# Fitting a minibinder to a bacterial Zn-dependent protease

The surface this binder covers, on a bacterial Zn-dependent protease, combines proline-rich loops with short stretches of strand and flanking helices. It offers nonpolar side chains, exposed backbone and several charged groups.

Target sequence: MADNWSHILALAQEEVRATLDELPSELRERALPLPVVYERVPNEALVADAIEPDTLGLFVGEAFPDGEGGPSPLPPQIILFLENLWDFAEGDEEVYLDEVHVTYIHELGHYLGLNEEELDARGLL

The starting binder, 72 residues long: PVKLTDENIELLKKKFENMSKEKLEQYFPYPPDWYIEQLKEAKKYYEKTGDKEYLERVEQALQHLLEFAESQ

All structures and outcomes here are computed rather than measured, so read every effect on binding as a prediction. Each design is compared with the parent sequence, meaning the best one up to that point.

Design 1. Q38V likely favors complex formation, and by a wide margin. The starting binder has no reliable placement on the target, whereas V38, in binder helix 3, nestles against target F64, P73, L74 and P75. A compact hydrocarbon plausibly suits this nonpolar patch better than a polar amide. V38 joins the parent sequence.

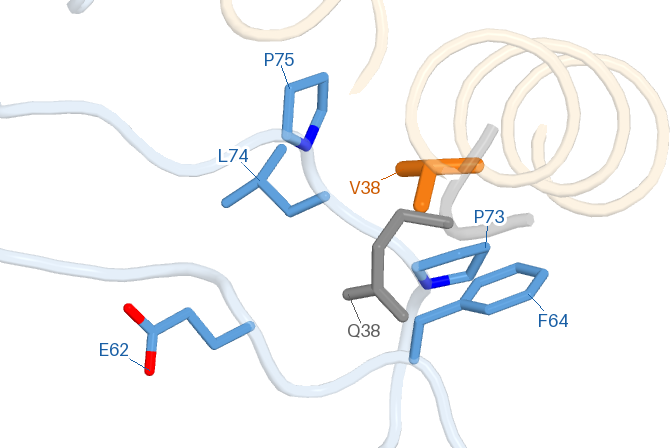
Q38V, with the old side chain in gray, the new one in orange, and target E62, F64, P73, L74 and P75 in blue. Here and below, any dashes link polar atoms that lie close in one sampled model; some don't hold up in repeat predictions, and the text doesn't count them.

Design 2. The E53D variant is predicted to bind the target better. At this position in binder helix 4, both acids hydrogen-bond to target N43, so the contacts do not explain the gain, although a shorter side chain may have less flexibility to lose. D53 is kept.

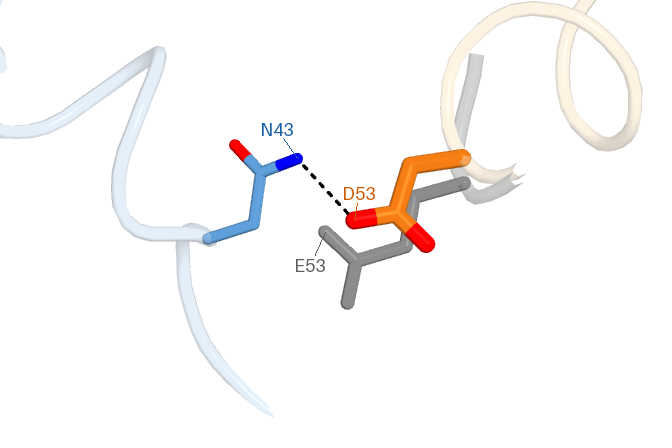
E53D beside target N43.

Design 3. Incorporating Q26R and W34Y is expected to boost affinity. In binder helix 2, R26 stays against target E29 but trades glutamine's hydrogen bond there for one from its own backbone to target R30. In helix 3, Y34 retains tryptophan's contact with target P76 and adds F64. Either change could be responsible, and both carry forward.

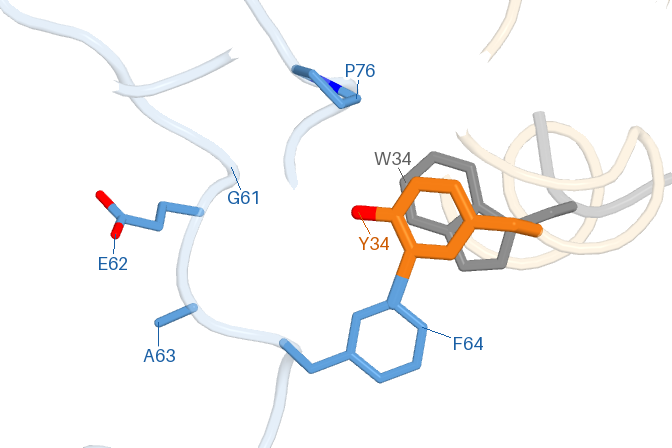
W34Y among target G61, E62, A63, F64 and P76.

Design 4. Following Y27E, the modeled complex is far less stable. Y27, in binder helix 2, rests on target E29 and P33. Glutamate gives up that packing and puts a negative charge next to E29, making repulsion a likely cause. Backbone hydrogen bonds from binder E25, R26 and F28 to target R30 also disappear. The parent sequence stands.

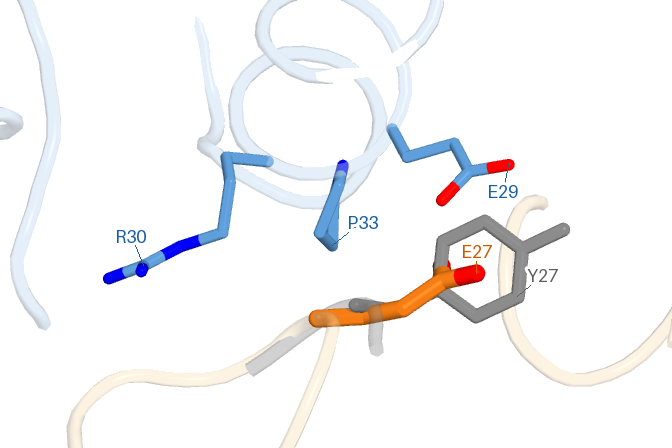
Y27E near target E29, R30 and P33.

Design 5. The thing to know about Q60Y is that it weakens the predicted interaction. In binder helix 4, tyrosine keeps glutamine's contact with target V37, adds P35 and hydrogen-bonds to the V36 backbone, while binder Y30 reaches target Y111. However, binder D53 and R57 lose their hydrogen bonds to target N43, suggesting that the larger ring shifts the helix. Q60 stays.

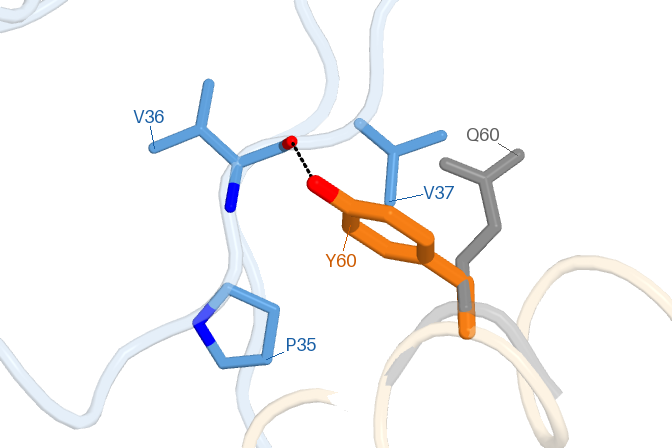
Q60Y alongside target P35, V36 and V37.

Design 6. A61E likely disfavors complex formation severely. The alanine in binder helix 4 sits against target P35 and P75, and with glutamate no dependable bound arrangement emerges. The two prolines probably leave little room for a longer side chain and offer nothing to offset its charge. A61 stays.

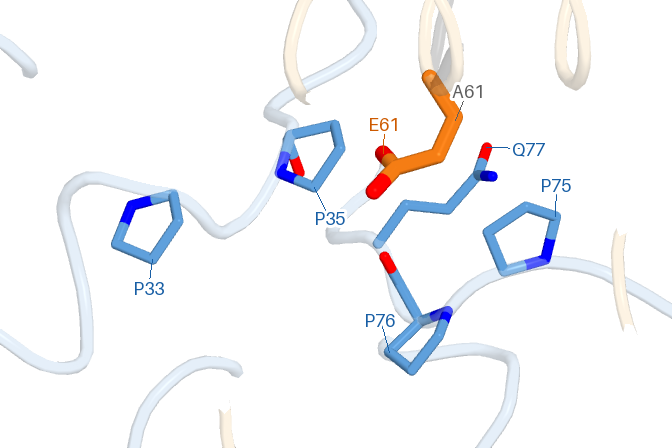
A61E laid onto the parent's pose, with target P33, P35, P75, P76 and Q77.

Design 7. The Y54K variant is computed to bind much worse. Y54, in binder helix 4, lies across target S72, P73 and L74 and hydrogen-bonds to the P73 backbone. Lysine keeps only L74 and forms a salt bridge with target D49. Other contacts shift in both directions, but the new charge pair apparently cannot replace the ring and its hydrogen bond. The substitution is dropped.

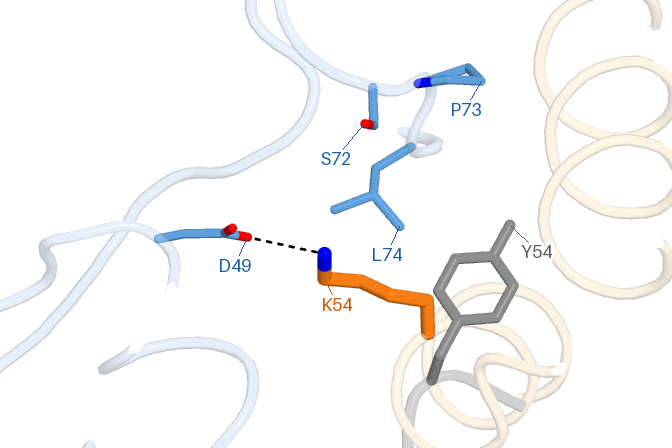
Y54K with target D49, S72, P73 and L74.

Design 8. Incorporating Y54I is predicted to reduce affinity. Of tyrosine's target partners, isoleucine also holds only L74. Binder V38 and A61 lose touch with target P73 and P75, respectively, although binder D53 and R57 gain some packing. Hydrophobicity alone seems insufficient without tyrosine's reach and hydrogen bond, and Y54 remains.

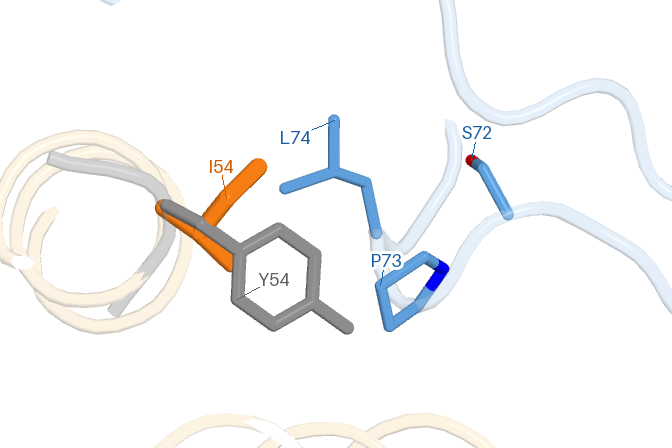
Y54I next to target S72, P73 and L74.

Design 9. Following H64I, the complex is expected to be much less stable. H64, in binder helix 4, hydrogen-bonds to the backbone of target L32 and lies along P33, L34 and P35. Isoleucine touches only P35, and its side chain cannot make hydrogen bonds, a probable handicap beside exposed backbone. H64 is retained.

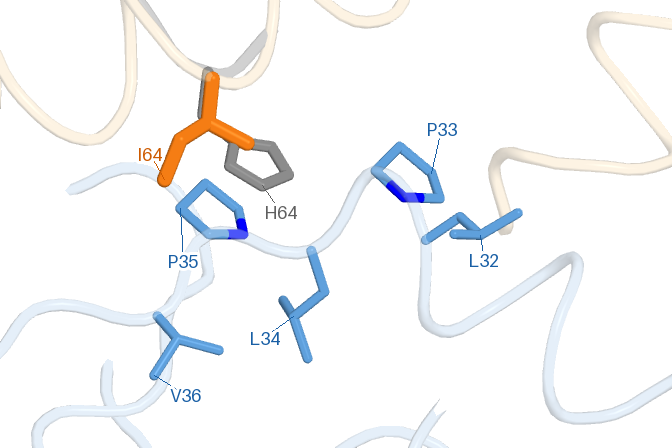
H64I along target L32, P33, L34, P35 and V36.

Design 10. The main point about R26W is that it weakens the modeled interaction. Tryptophan leans on target E26 and E29 and hydrogen-bonds to the latter, while target R30 loses its contacts with binder residues 25, 26, 28 and 29. Removing a positive charge beside two target glutamates may be part of the cost. R26 stays.

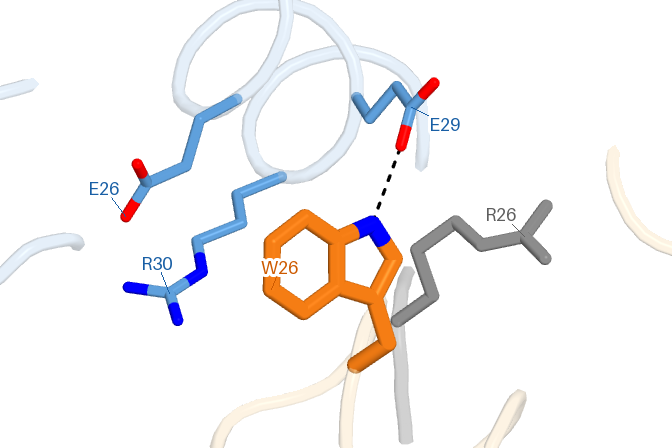
R26W near target E26, E29 and R30.

Design 11. Y27Q likely favors complex formation. Glutamine lets go of target P33 but remains against E29 and hydrogen-bonds to its backbone. Elsewhere, binder Q60 gains a hydrogen bond to the target Y38 backbone, and binder D53 and L65 settle against target N43 and P35. The backbone bonds to target R30 vanish just as they do with Y27E, which points to charge as that design's problem. Q27 enters the parent sequence.

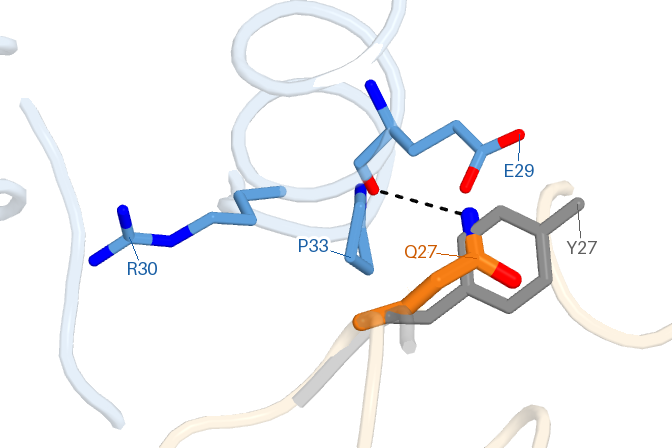
Y27Q with target E29, R30 and P33.

Design 12. The variant with K14E and D53N is predicted to bind far worse. Position 14, in binder helix 1, has no lasting target contact with either side chain, and N53 touches and hydrogen-bonds to target N43 just as D53 does. The contacts neither explain the loss nor single out a substitution. Both are discarded.

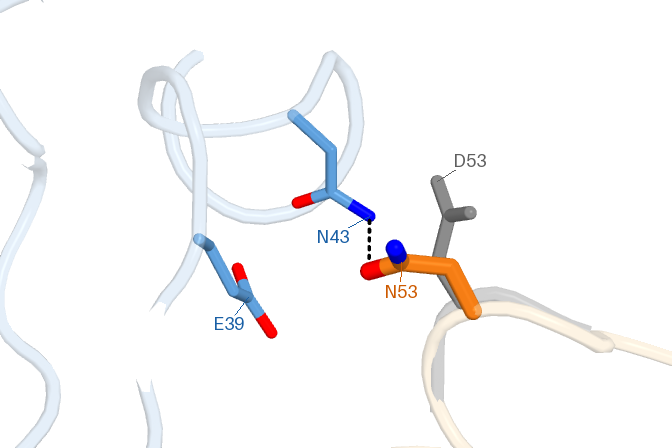
D53N beside target E39 and N43.

Design 13. Incorporating R57E and V58Y is expected to cut affinity sharply. In binder helix 4, R57 forms a salt bridge with target E39, hydrogen-bonds to N43 and rests on L46 and I79, while binder V58 only grazes target P73 and L74. The variant cannot be placed with confidence. Charge reversal beside E39 is a plausible cause, but the bulkier Y58 could contribute. Neither is kept.

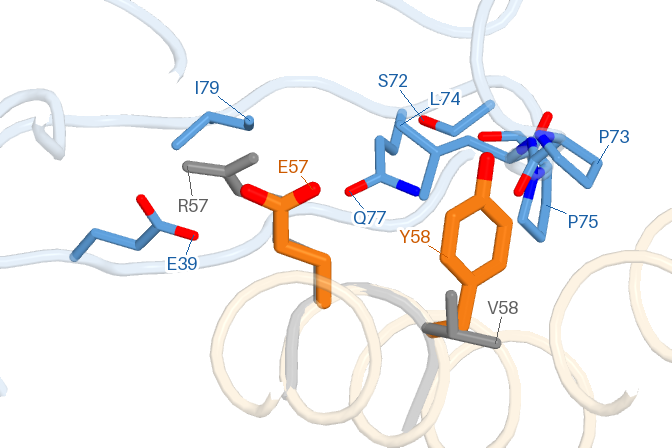
R57E and V58Y laid onto the parent's pose, with target E39, S72, P73, L74, P75, Q77 and I79.

Design 14. Following E41M, the computed complex is far less stable. E41, in binder helix 3, touches target P73, and with methionine the binder's position becomes uncertain. That contact does not account for so large an effect. E41 remains.

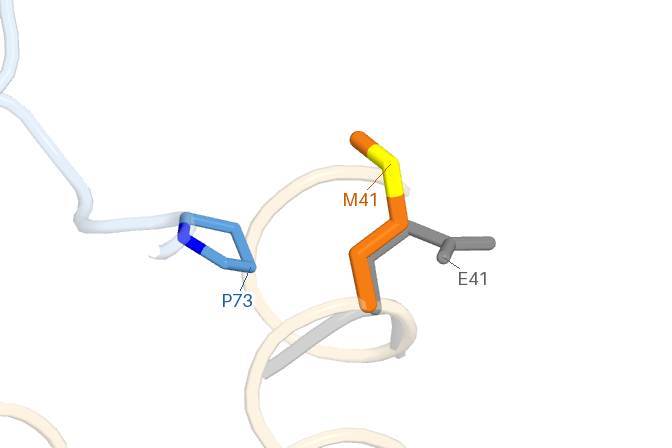
E41M overlaid on the parent's pose near target P73.

Design 15. The thing to know about R57W is that it greatly weakens the predicted interaction. No convincing bound structure remains. Tryptophan could in principle pack against target L46 and I79 as arginine does, but it cannot form the salt bridge with E39, and its rigid ring may fit poorly. R57 stays.

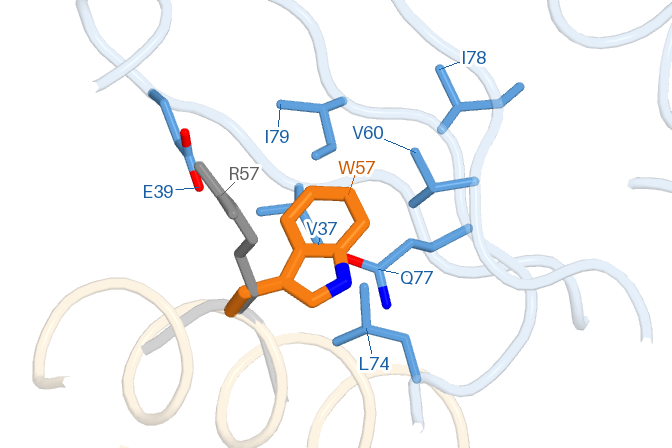
R57W overlaid on the parent's pose, with target V37, E39, V60, L74, Q77, I78 and I79.

Design 16. Q60I likely disfavors complex formation strongly. Isoleucine preserves the contact with target V37 but loses the hydrogen bond to the Y38 backbone. Binder D53 and R57 also loosen their hold on target N43, and binder L65 leaves target P35. As with Q60Y, the disturbance seems to spread along helix 4, and the parent sequence is unchanged.

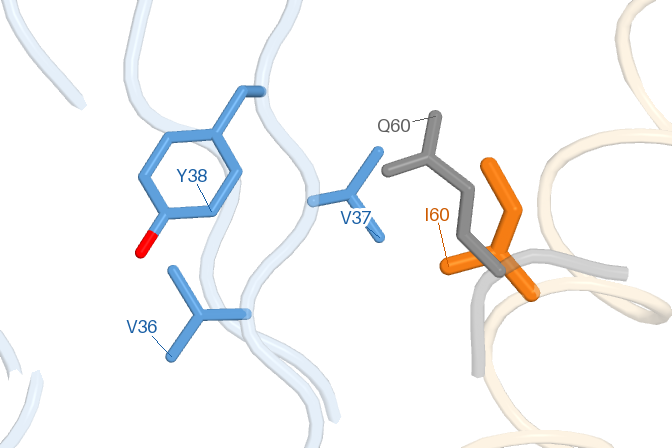
Q60I alongside target V36, V37 and Y38.

Design 17. The variant with Q60I and L65R is modeled to bind much worse. In the parent, Q60 engages target V37 and Y38 while L65, also in binder helix 4, rests on target P35. The variant has no well-defined placement. Since Q60I is very costly alone, the effect of L65R is unclear. Neither carries forward.

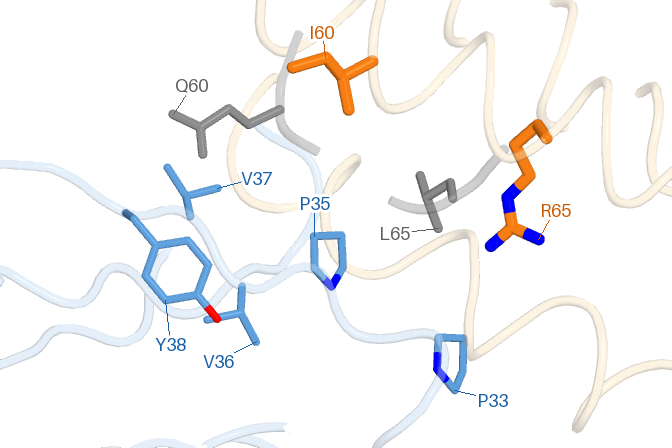
Q60I and L65R laid onto the parent's pose, with target P33, P35, V36, V37 and Y38.

Design 18. Incorporating D53T is predicted to reduce affinity steeply. Threonine loses aspartate's hydrogen bond to target N43 and merely brushes N43 and A45. Next door, binder Y54 loses both its packing and its hydrogen bond with target P73, so the branched side chain may unsettle this part of the helix. D53 is retained.

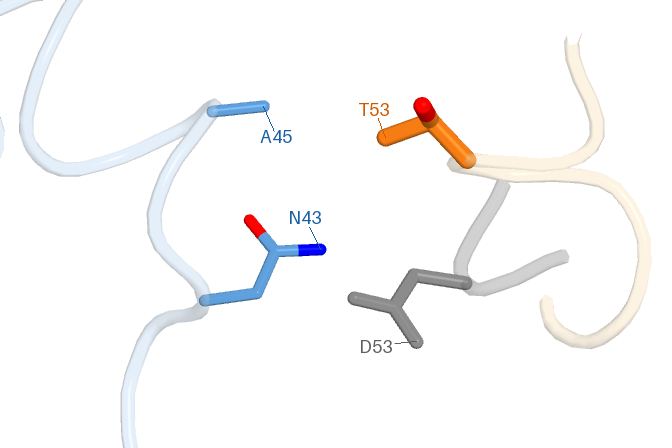
D53T near target N43 and A45.

Design 19. Following P29I, the complex is expected to be more stable. Proline, in the binder loop between helices 2 and 3, touches only target Y111, whereas isoleucine also reaches R30 and L112. Binder Y30, Y34 and Y35 gain packing with target Y111, P76 and P75, respectively. This broader contact apparently outweighs binder D53 parting from target N43 and binder R57 packing less against target E39. I29 is kept.

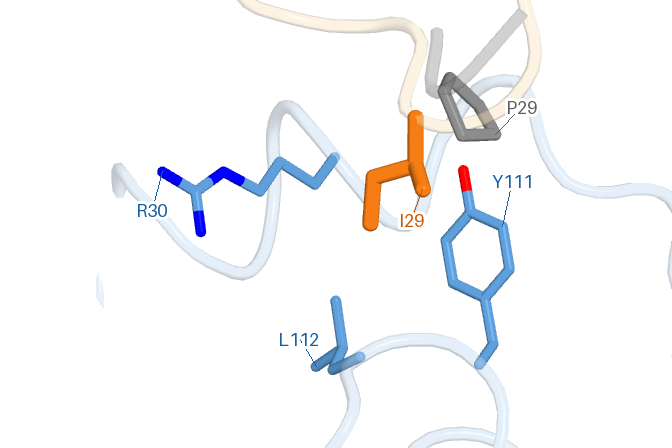
P29I among target R30, Y111 and L112.

Design 19 is the best of the series and is predicted to bind far better than the start. It carries Q26R, Y27Q, P29I, W34Y, Q38V and E53D.

Its sequence: PVKLTDENIELLKKKFENMSKEKLERQFIYPPDYYIEVLKEAKKYYEKTGDKDYLERVEQALQHLLEFAESQ

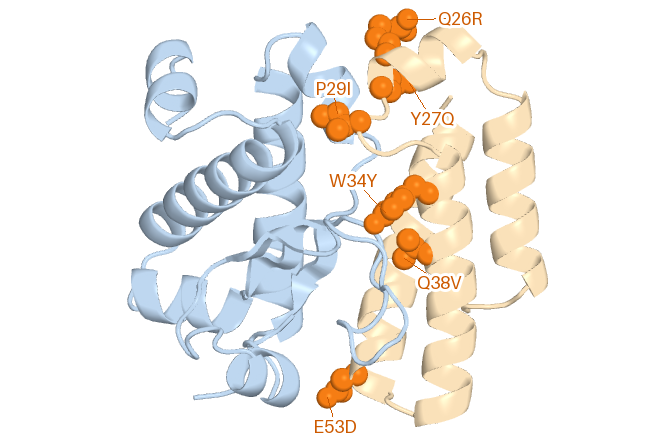
The whole final complex, with the target in pale blue, the binder in pale orange and side chains that differ from the start as orange spheres.

Against this target, the predictions favor closely fitted nonpolar groups over the proline-rich loops. Binder V38 covers target F64 and P73 to P75, small A61 fits against target P35 and P75, and I29 extends the packing to target Y111 and L112. At binder position 54 they favor tyrosine, which both covers target P73 and hydrogen-bonds to its backbone.

Where the target exposes backbone or charge, the predictions favor polar partners. Binder Q27, Q60 and H64 all hydrogen-bond to target backbone, and binder R26 and R57 pair with target E29 and E39. Aspartate at binder position 53 and glutamate at 41 are also preferred, for less clear reasons.

The changes to avoid, by these predictions, are acids facing the target's glutamates, a long charged side chain at binder position 61, large rings in place of the arginines or Q60, and hydrophobic replacements for side chains that hydrogen-bond to target backbone.